Improving the predicted binding of a nanobody to a CarD family regulator

The target was a bacterial transcriptional regulator of the CarD family, or possibly one domain of such a protein. The site lay mostly on its beta strands and neighbouring loops, where aromatic and aliphatic side chains sat among polar and basic ones.

Target sequence: MKTKQTSHEFKVGDNAVHLSHGVGIVRGIEEREFGQGLKQRFYILEIQDNGAPKKVFVPIGTSGQRLRPIIKMKEVEEVYRILRKRDGSDLDYQTWNRRYREYMEKIHTGKVQEIAEVLRALFLLKHDKELSFGERKLLDQAKTLLVKELSLAQNILEADVERELEAIFGT

Starting nanobody sequence: QVQLQESGGGLVQAGGSLRLSCAASGSVSEILGMGWYRQAPGKQREFVAISTEIGTSYAGSVKGRFTISRDNAKNTVYLQMNSLEPEDTAVYYCNVLRSLGEYWGQGTQVTVSA

Modelled complex:
């Protein structure tokens, strides 16, 4: 069975989420020639992070395109619904190494609901114990990704999103 | 950082063959293309061949004699060089294009004796 590939056409000025590099802005669309006679069009994505700005070249029209649009308000509401779930974790019977791998995999999907599930799980775990270095790193990754996207989707400050997360998890 | 490991160079008589390889390791996500350039003493670096998702390209001077191929699972590019001529003598450089930048190997010497 062939999976339907969803593609989105971005314009200069659009916000976009790169599955590997996070949130960015499309600054250009360019064609680059490789060697002699091969031509490929690219989005020029500027990554919005806390370091120096980065330019990322994203091929247009190839399989495995790694850009998606910023989520919309329905998806924001779903993210907050996930974060507010009050069911406890009954994963005491699974090894932590398997849970850690599962969390990494969910973050790497780039799907906002998956990232929200990881963030919730790690915040709840933080309430019960001191997090390991690896757990804190995953928490920070998930939080950074979600805060940046939620702030853009709602057109509010990242600090406002962080305050909402603190209100949800009692921190 | 990307690390490039080249191998397969050496001395060969005219008419002979060599196979170069270059394995990329480290931060190897999102490779857009892999290829080869060469530089003879006293000359500028020149394009030899490149492999990308949309196809391959060769310099005119090597078409029909050289074949580029890739193993994407191993992030490795190969250059099969047949019917070598003394004019092919050069340092051959692996070139990797990623979404974040362009990377070059340290080069491997190919020497074709008459």
């Amino acid at each position: 069975m062939k999976t339907k590939q969803t593609s989105h056409e971005f314009k200069v000025g659009d916000n976009a989420v790169h599955l590997s590099h996070g949130v960015g802005i499309v600054r250009g669309i360019e064609e680059r020639e490789f060697g002699q006679g091969l031509k490929q069009r690219f989005y020029i994505l500027e990554i919005q992070d806390n370091g120096a700005p980065k330019k990322v070249f994203v091929p247009i029209g190839t399989s495995g395109q790694r850009l998606r649009p910023i989520i919309k308000m329905k998806e924001v509401e779903e993210v907050y619904r996930i974060l507010r779930k009050r069911d406890g974790s009954d994963l005491d019977y699974q090894t932590w190494n398997r849970r850690y791998r599962e969390y990494m995999e969910k973050i790497h999907t780039g799907k906002v609901q998956e990232i929200a599930e990881v963030l919730r799980a790690l915040f709840l775990l933080k309430h019960d114990k001191e997090l390991s270095f690896g757990e804190r790193k995953l928490l920070d990754q998930a939080k950074t990704l979600l805060v940046k996207e939620l702030s853009l989707a709602q057109n509010i400050l990242e600090a406002d999103v962080e305050r909402e997360l603190e209100a949800i998890f009692g921190t | 950082q990307v690390q490039l490991q080249e191998s397969g160079g050496g001395l060969v008589q005219a008419g002979g063959s060599l196979r170069l390889s270059c394995a990329a390791s480290g931060s190897v996500s999102e490779i857009l293309g892999m290829g080869w350039y060469r530089q003879a003493p006293g000359k500028q670096r020149e394009f030899v061949a490149i492999s990308t998702e949309i196809g391959t390209s060769y310099a005119g001077s090597v078409k029909g004699r050289f074949t580029i191929s890739r193993d994407n699972a191993k992030n490795t590019v190969y250059l099969q060089m047949n019917s070598l001529e003394p004019e092919d003598t050069a340092v051959y450089y692996c070139n990797v294009l990623r979404s974040l930048g362009e990377y070059w190997g340290q080069g491997t010497q190919v020497t074709v004796s008459a």

All structures and binding outcomes here came from computation, not from experiment. Each mutant was made from the best design so far, called the current lead, and compared with it.

The first mutant combined I54M and L100Y. In the starting nanobody, I54 in CDR2 rested against target L38 and Q40, and L100 in CDR3 against target H21. The sequence containing both substitutions was predicted to bind more loosely and was dropped. It could not be placed reliably on the target, so contacts offered no explanation.

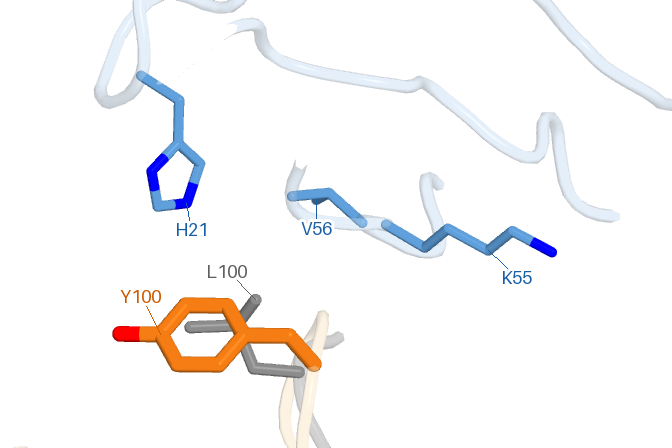
L100Y near target H21, K55 and V56, with the old side chain gray, the new one orange and target residues blue. Throughout, dashed lines are the polar contacts of just the one model drawn; some don't hold up in repeat predictions, and the text doesn't count them.

Next came S99G and E102Q in CDR3. S99 formed a backbone-to-backbone hydrogen bond with target F57, while E102 had no lasting contact. In this variant, modelled binding was weaker than in the current lead, and its position was uncertain. Glycine can make the same backbone bond, but its flexibility may have loosened the loop.

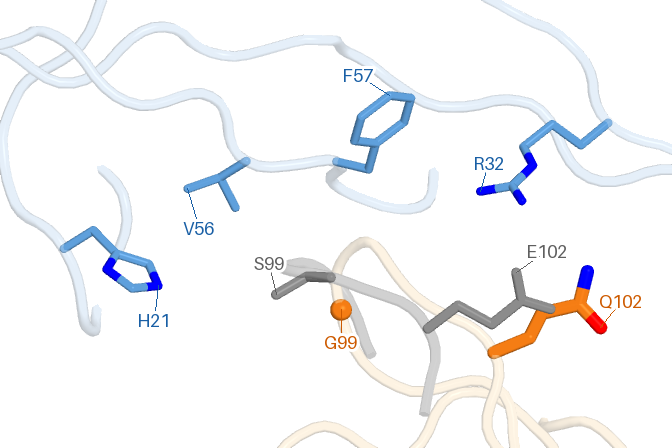
S99G and E102Q with target H21, R32, V56 and F57.

E30D was paired with A59G. E30 in CDR1 hydrogen-bonded to target H18, S20 and H21 and formed a salt bridge with R66, while A59 in CDR2 grazed target Q36. The pair was predicted to be roughly neutral and was not kept. The shorter D30 only brushed H21, but the binder gained hydrogen bonds from E53 to target T62 and from S99 to the F57 backbone. Either these compensated, or the E30 bonds were worth little.

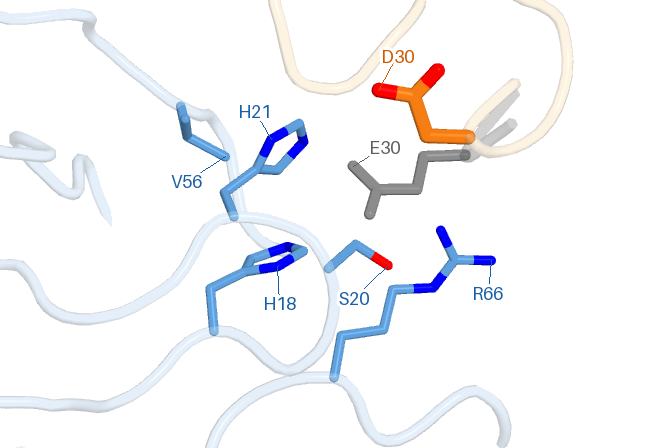
E30D with target H18, S20, H21 and R66.

Y58V and R98D changed a CDR2 tyrosine that skimmed target Q36 and a CDR3 arginine with no steady partner. This sequence was predicted to bind more tightly and became the current lead. Neither new residue held a contact, and binder E30 lost its hydrogen bonds, so the contacts did not explain the gain. Swapping a positive charge for a negative one may have suited a site rich in lysine and arginine, but neither substitution was tested alone.

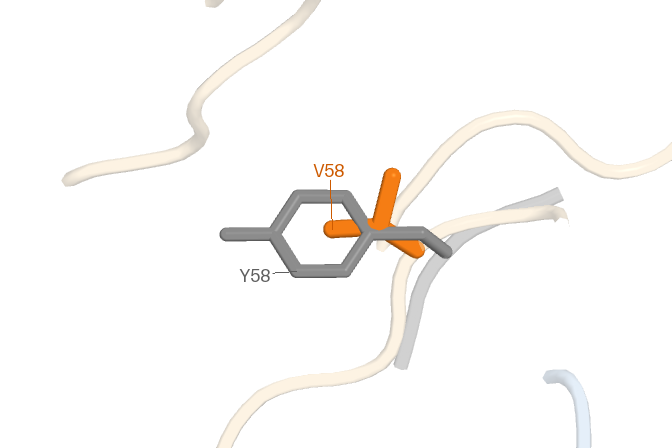
Y58V, with no target residue close enough to be drawn.

On that background, I54Q and T56L replaced the isoleucine lying against target L38 and Q40 and a CDR2 threonine that brushed L38. Computed binding was weaker than in the current lead. Q54 hydrogen-bonded to Q40 but left L38, which L56 still only grazed. A polar bond may have been a poor exchange for hydrophobic contact.

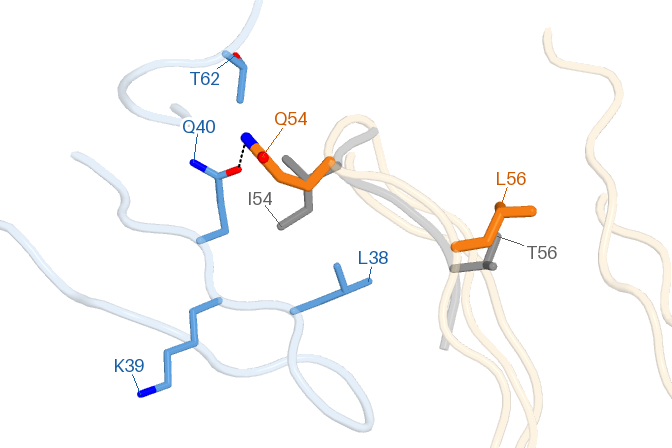
I54Q and T56L with target L38, K39, Q40 and T62.

L32G and I54L altered two hydrophobic contacts, that of L32 in CDR1 with target F42 and P59, and that of I54 with L38 and Q40. The pair was predicted to be strongly detrimental. No dependable complex emerged, though removing the leucine side chain would plausibly leave a gap over F42 and P59.

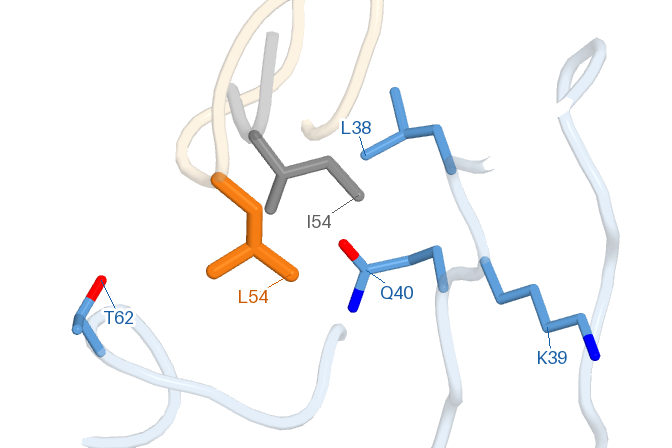
I54L with target L38, K39, Q40 and T62.

L32V shortened the same leucine, and the accompanying G55L enlarged a CDR2 glycine at the edge of target L38. This sequence was predicted to bind far more loosely. Its placement was unreliable, but valine may have fallen short of F42 and P59, or the CDR2 turn may have needed glycine's backbone freedom.

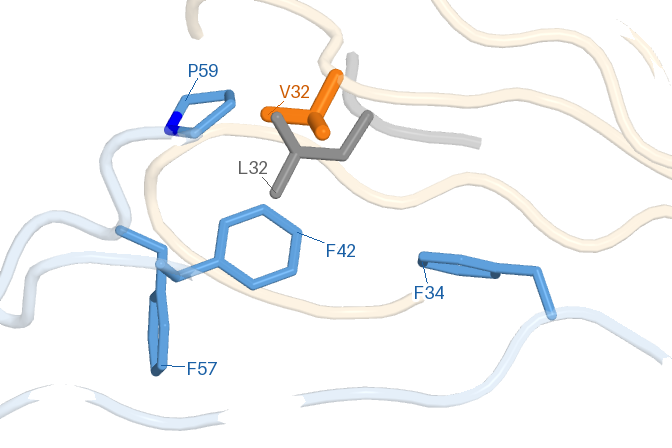
L32V with target F34, F42, F57 and P59.

G55D and S57H both lay in CDR2 beside target L38, where S57 also hydrogen-bonded to the backbone of target Q36. In this variant, modelled binding was much weaker than in the current lead. No trustworthy arrangement was found. Larger side chains may have crowded this close approach to the target.

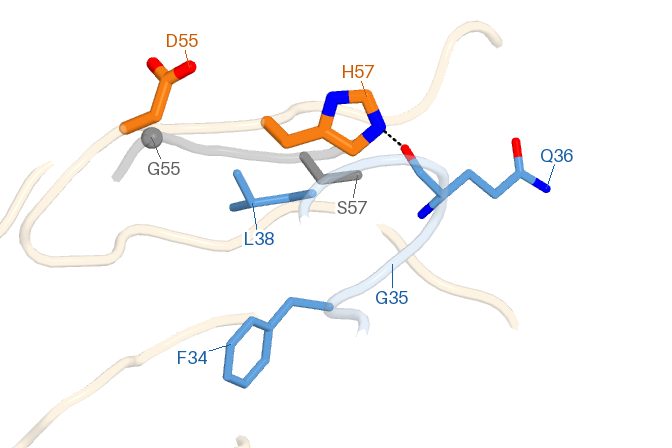
S57H and G55D with target F34, G35, Q36 and L38.

E30G removed a glutamate that now only grazed target R66, while S57R replaced the serine contacting Q36 and L38. Together they were predicted to be highly detrimental. Again the binder had no settled position. A more flexible CDR1 or a bulky arginine against the target backbone could have been responsible.

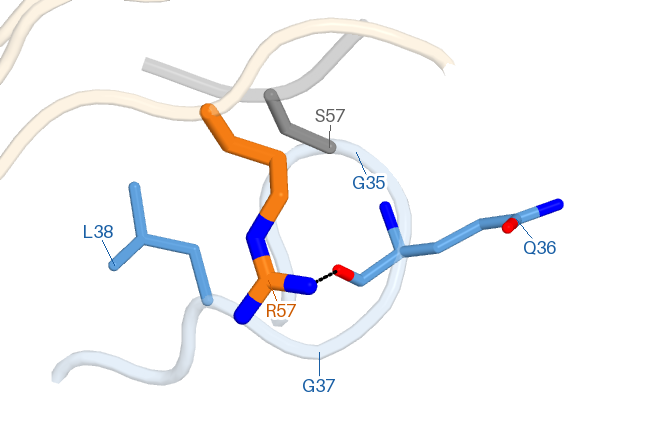
S57R with target G35, Q36, G37 and L38.

S29G changed a CDR1 serine lightly touching target H21, and I54L revisited the contact with L38 and Q40. The sequence was predicted to bind more loosely. G29 made no steady contact, L54 kept only Q40, and binder L100 lost target V56, although E53 gained a hydrogen bond to target T62. As with glutamine, the loss of L38 suggested that isoleucine's shape mattered.

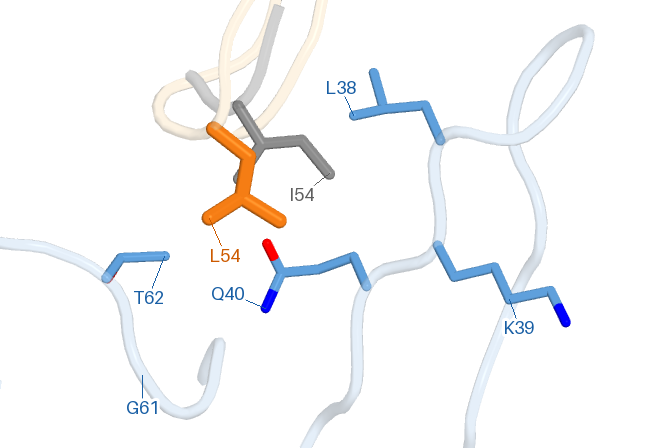
I54L with target L38, Q40, G61 and T62.

E30I and G55H replaced residues in glancing contact with target R66 and L38, respectively. Computed binding was far weaker than in the current lead. Both new side chains settled against those partners, and binder L97 reached target F42. However, CDR2 lost the contacts of T52 with target F34 and I54 with Q40, plus the S57 hydrogen bond, so histidine may have displaced the loop.

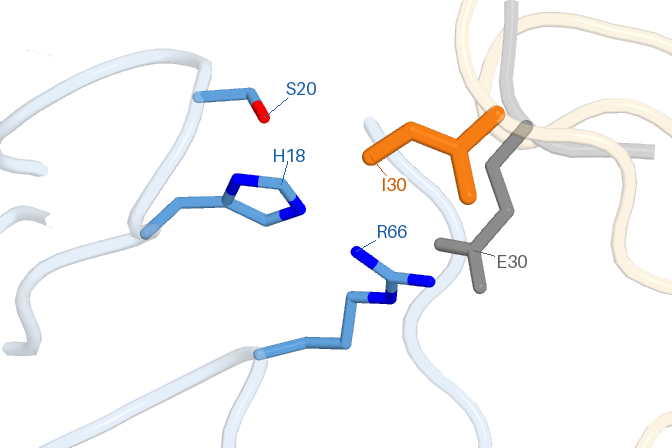
E30I with target H18, S20 and R66.

I50V trimmed a CDR2 residue resting on target F34, and L100R replaced the leucine now lying against target V56. The pair was predicted to be about neutral, leaving the current lead unchanged. V50 still reached F34, and binder L97 gained contact with target R32. R100 hydrogen-bonded to the backbone of target K55 but lay against the positive K54, so repulsion may have cancelled the benefit.

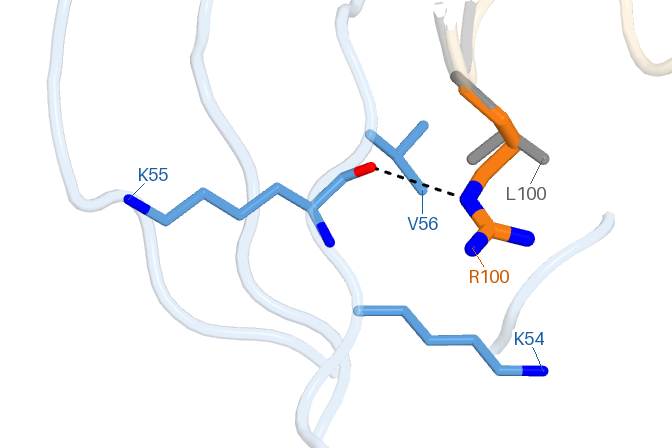
L100R with target K54, K55 and V56.

I54T and S99T changed the isoleucine on target L38 and Q40 and the serine paired with the F57 backbone. This sequence was predicted to bind much more loosely. T99 kept the backbone bond and added contacts with target H21 and V56, but T54 only skimmed its neighbours. Binder F47, T52 and L100 also lost contacts, suggesting that the wider fit had shifted.

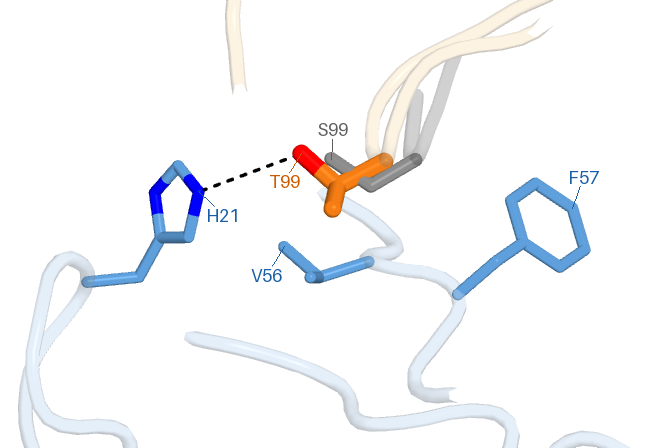
S99T with target H21, V56 and F57.

S29N and S99V replaced the serines that grazed target H21 and paired with F57. In this variant, modelled binding was far weaker. N29 leaned on H21, while V99 met target V56 and retained the backbone bond, so the contacts did not account for the decline.

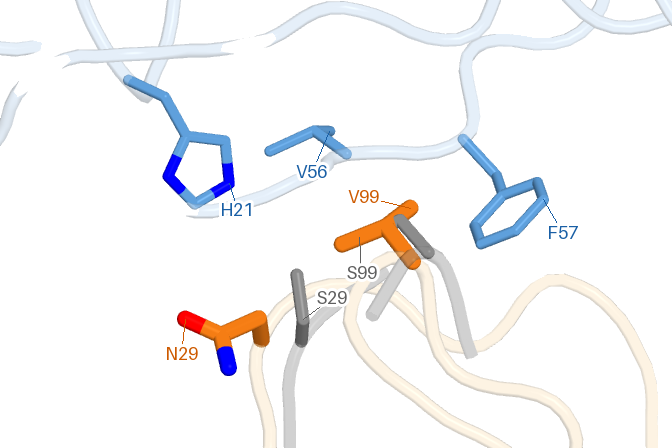
S99V and S29N with target H21, V56 and F57.

S57E and S99A altered the serines bonded to the target backbone at Q36 and F57. The combination was predicted to be strongly detrimental. Yet A99 kept its bond, and E57 hydrogen-bonded to the backbone of target Q36, G37 and L38. The contacts gave no clear cause, though partly burying a charge may have cost more than those bonds returned.

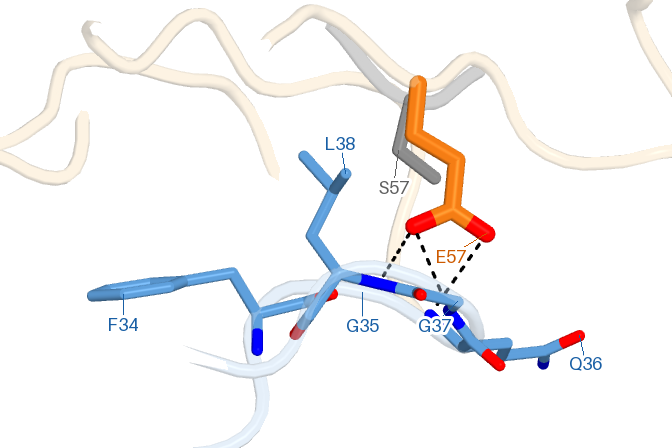
S57E with target F34, G35, Q36, G37 and L38.

G33Y and S57T changed a CDR1 glycine without a steady contact and the serine touching target Q36 and L38. The sequence was predicted to bind more tightly and became the current lead. Y33 lay against target F34 and F42 and hydrogen-bonded to R32, while T57 kept L38 and bonded to the G35 backbone. Binder F47 moved from target Q36 to F34, and L97 gained F42 and F57, although I54 lost Q40 and L100 lost V56. Tyrosine plausibly filled a space over the aromatic patch while threonine preserved a small hydroxyl side chain, but their contributions could not be separated.

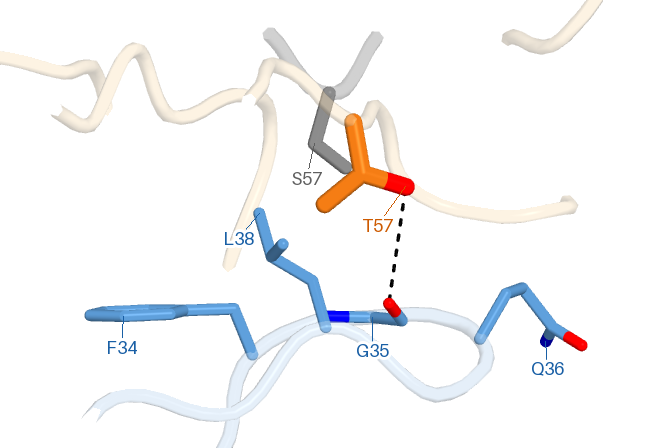
S57T with target F34, G35, Q36 and L38.

E30D and S99Y were then made in this lead, where E30 again formed a salt bridge with target R66 and S99 still paired with F57. Computed binding was much weaker. D30 scarcely reached R66, while Y99 kept the backbone bond and touched target H21 and V56. Binder E53 lost its own salt bridge to R66, and T57 lost target G35. Since E30D had been tolerated earlier, the bulky tyrosine was the likelier cause, although the background differed.

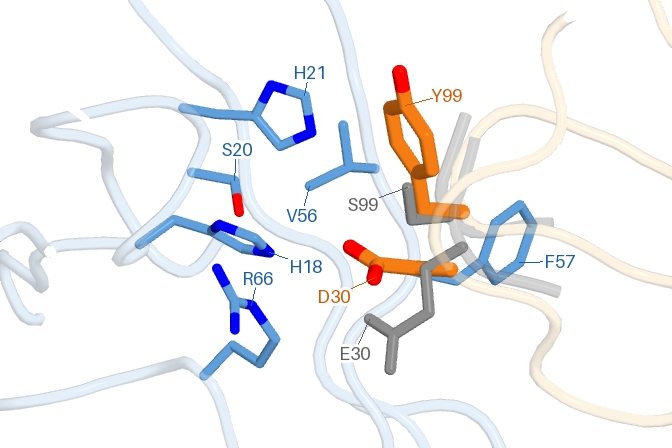
S99Y and E30D with target H21, V56, F57 and R66.

L32Y and T52Y replaced the leucine on target F42, F57 and P59 and the CDR2 threonine on F34. The pair was predicted to be highly detrimental. Y32 kept those partners and bonded to the F57 backbone, while Y52 moved to target L38. Binder E53 traded target T62 for S63, Y33 lost its bond to R32, and I54 lost L38. The added rings probably pushed their neighbours out of place.

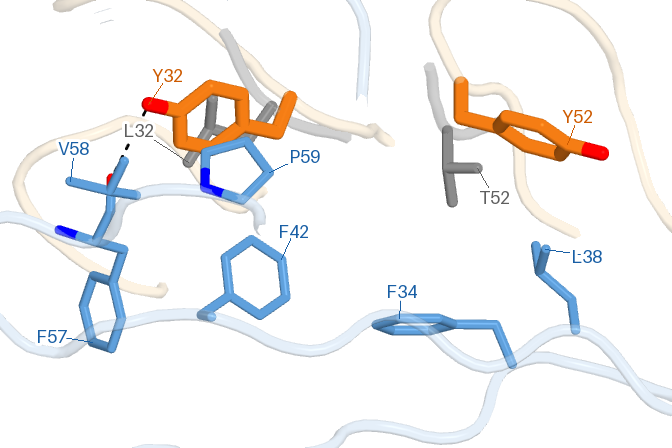
L32Y and T52Y with target F34, L38, F42, F57 and P59.

The best design overall carried G33Y, S57T, Y58V and R98D. It was predicted to bind far better than the starting nanobody, with moderate confidence in the modelled interface.

Final sequence: QVQLQESGGGLVQAGGSLRLSCAASGSVSEILYMGWYRQAPGKQREFVAISTEIGTTVAGSVKGRFTISRDNAKNTVYLQMNSLEPEDTAVYYCNVLDSLGEYWGQGTQVTVSA

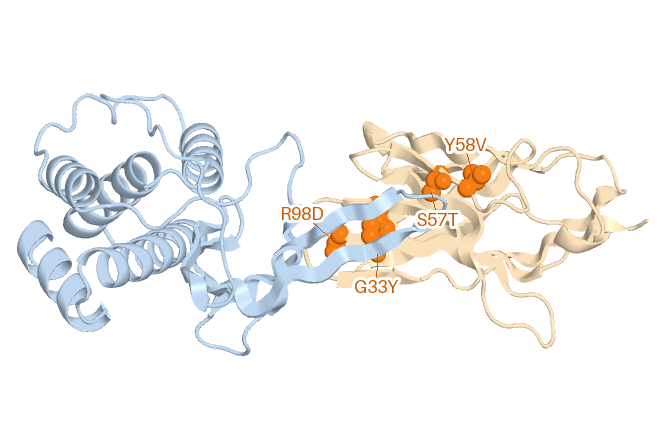
The final complex, with the target pale blue, the binder pale orange and side chains that differ from the start as orange spheres.

For this target, the predictions favored a binder that covered the hydrophobic patch of F34, F42, F57 and P59, using its own L32, Y33, F47, I50, T52 and L97. Around that core, they favored isoleucine at binder position 54 against target L38, glycine at 55, a small hydroxyl residue at 57 bonded to the target backbone, and serine at 99 paired with target F57. Acidic residues appeared to suit the site, with binder E30 and E53 meeting target R66, while V58 and D98 helped as a pair without steady contacts. Valine at 50 and arginine at 100 were tolerated together.

The predictions disfavored every mutant that replaced binder L32, I54, G55 or S99, or put a large or charged residue at 57, although paired substitutions left individual blame uncertain. Extra contacts alone were a poor guide, since several mutants gained them and were still predicted to bind far more weakly.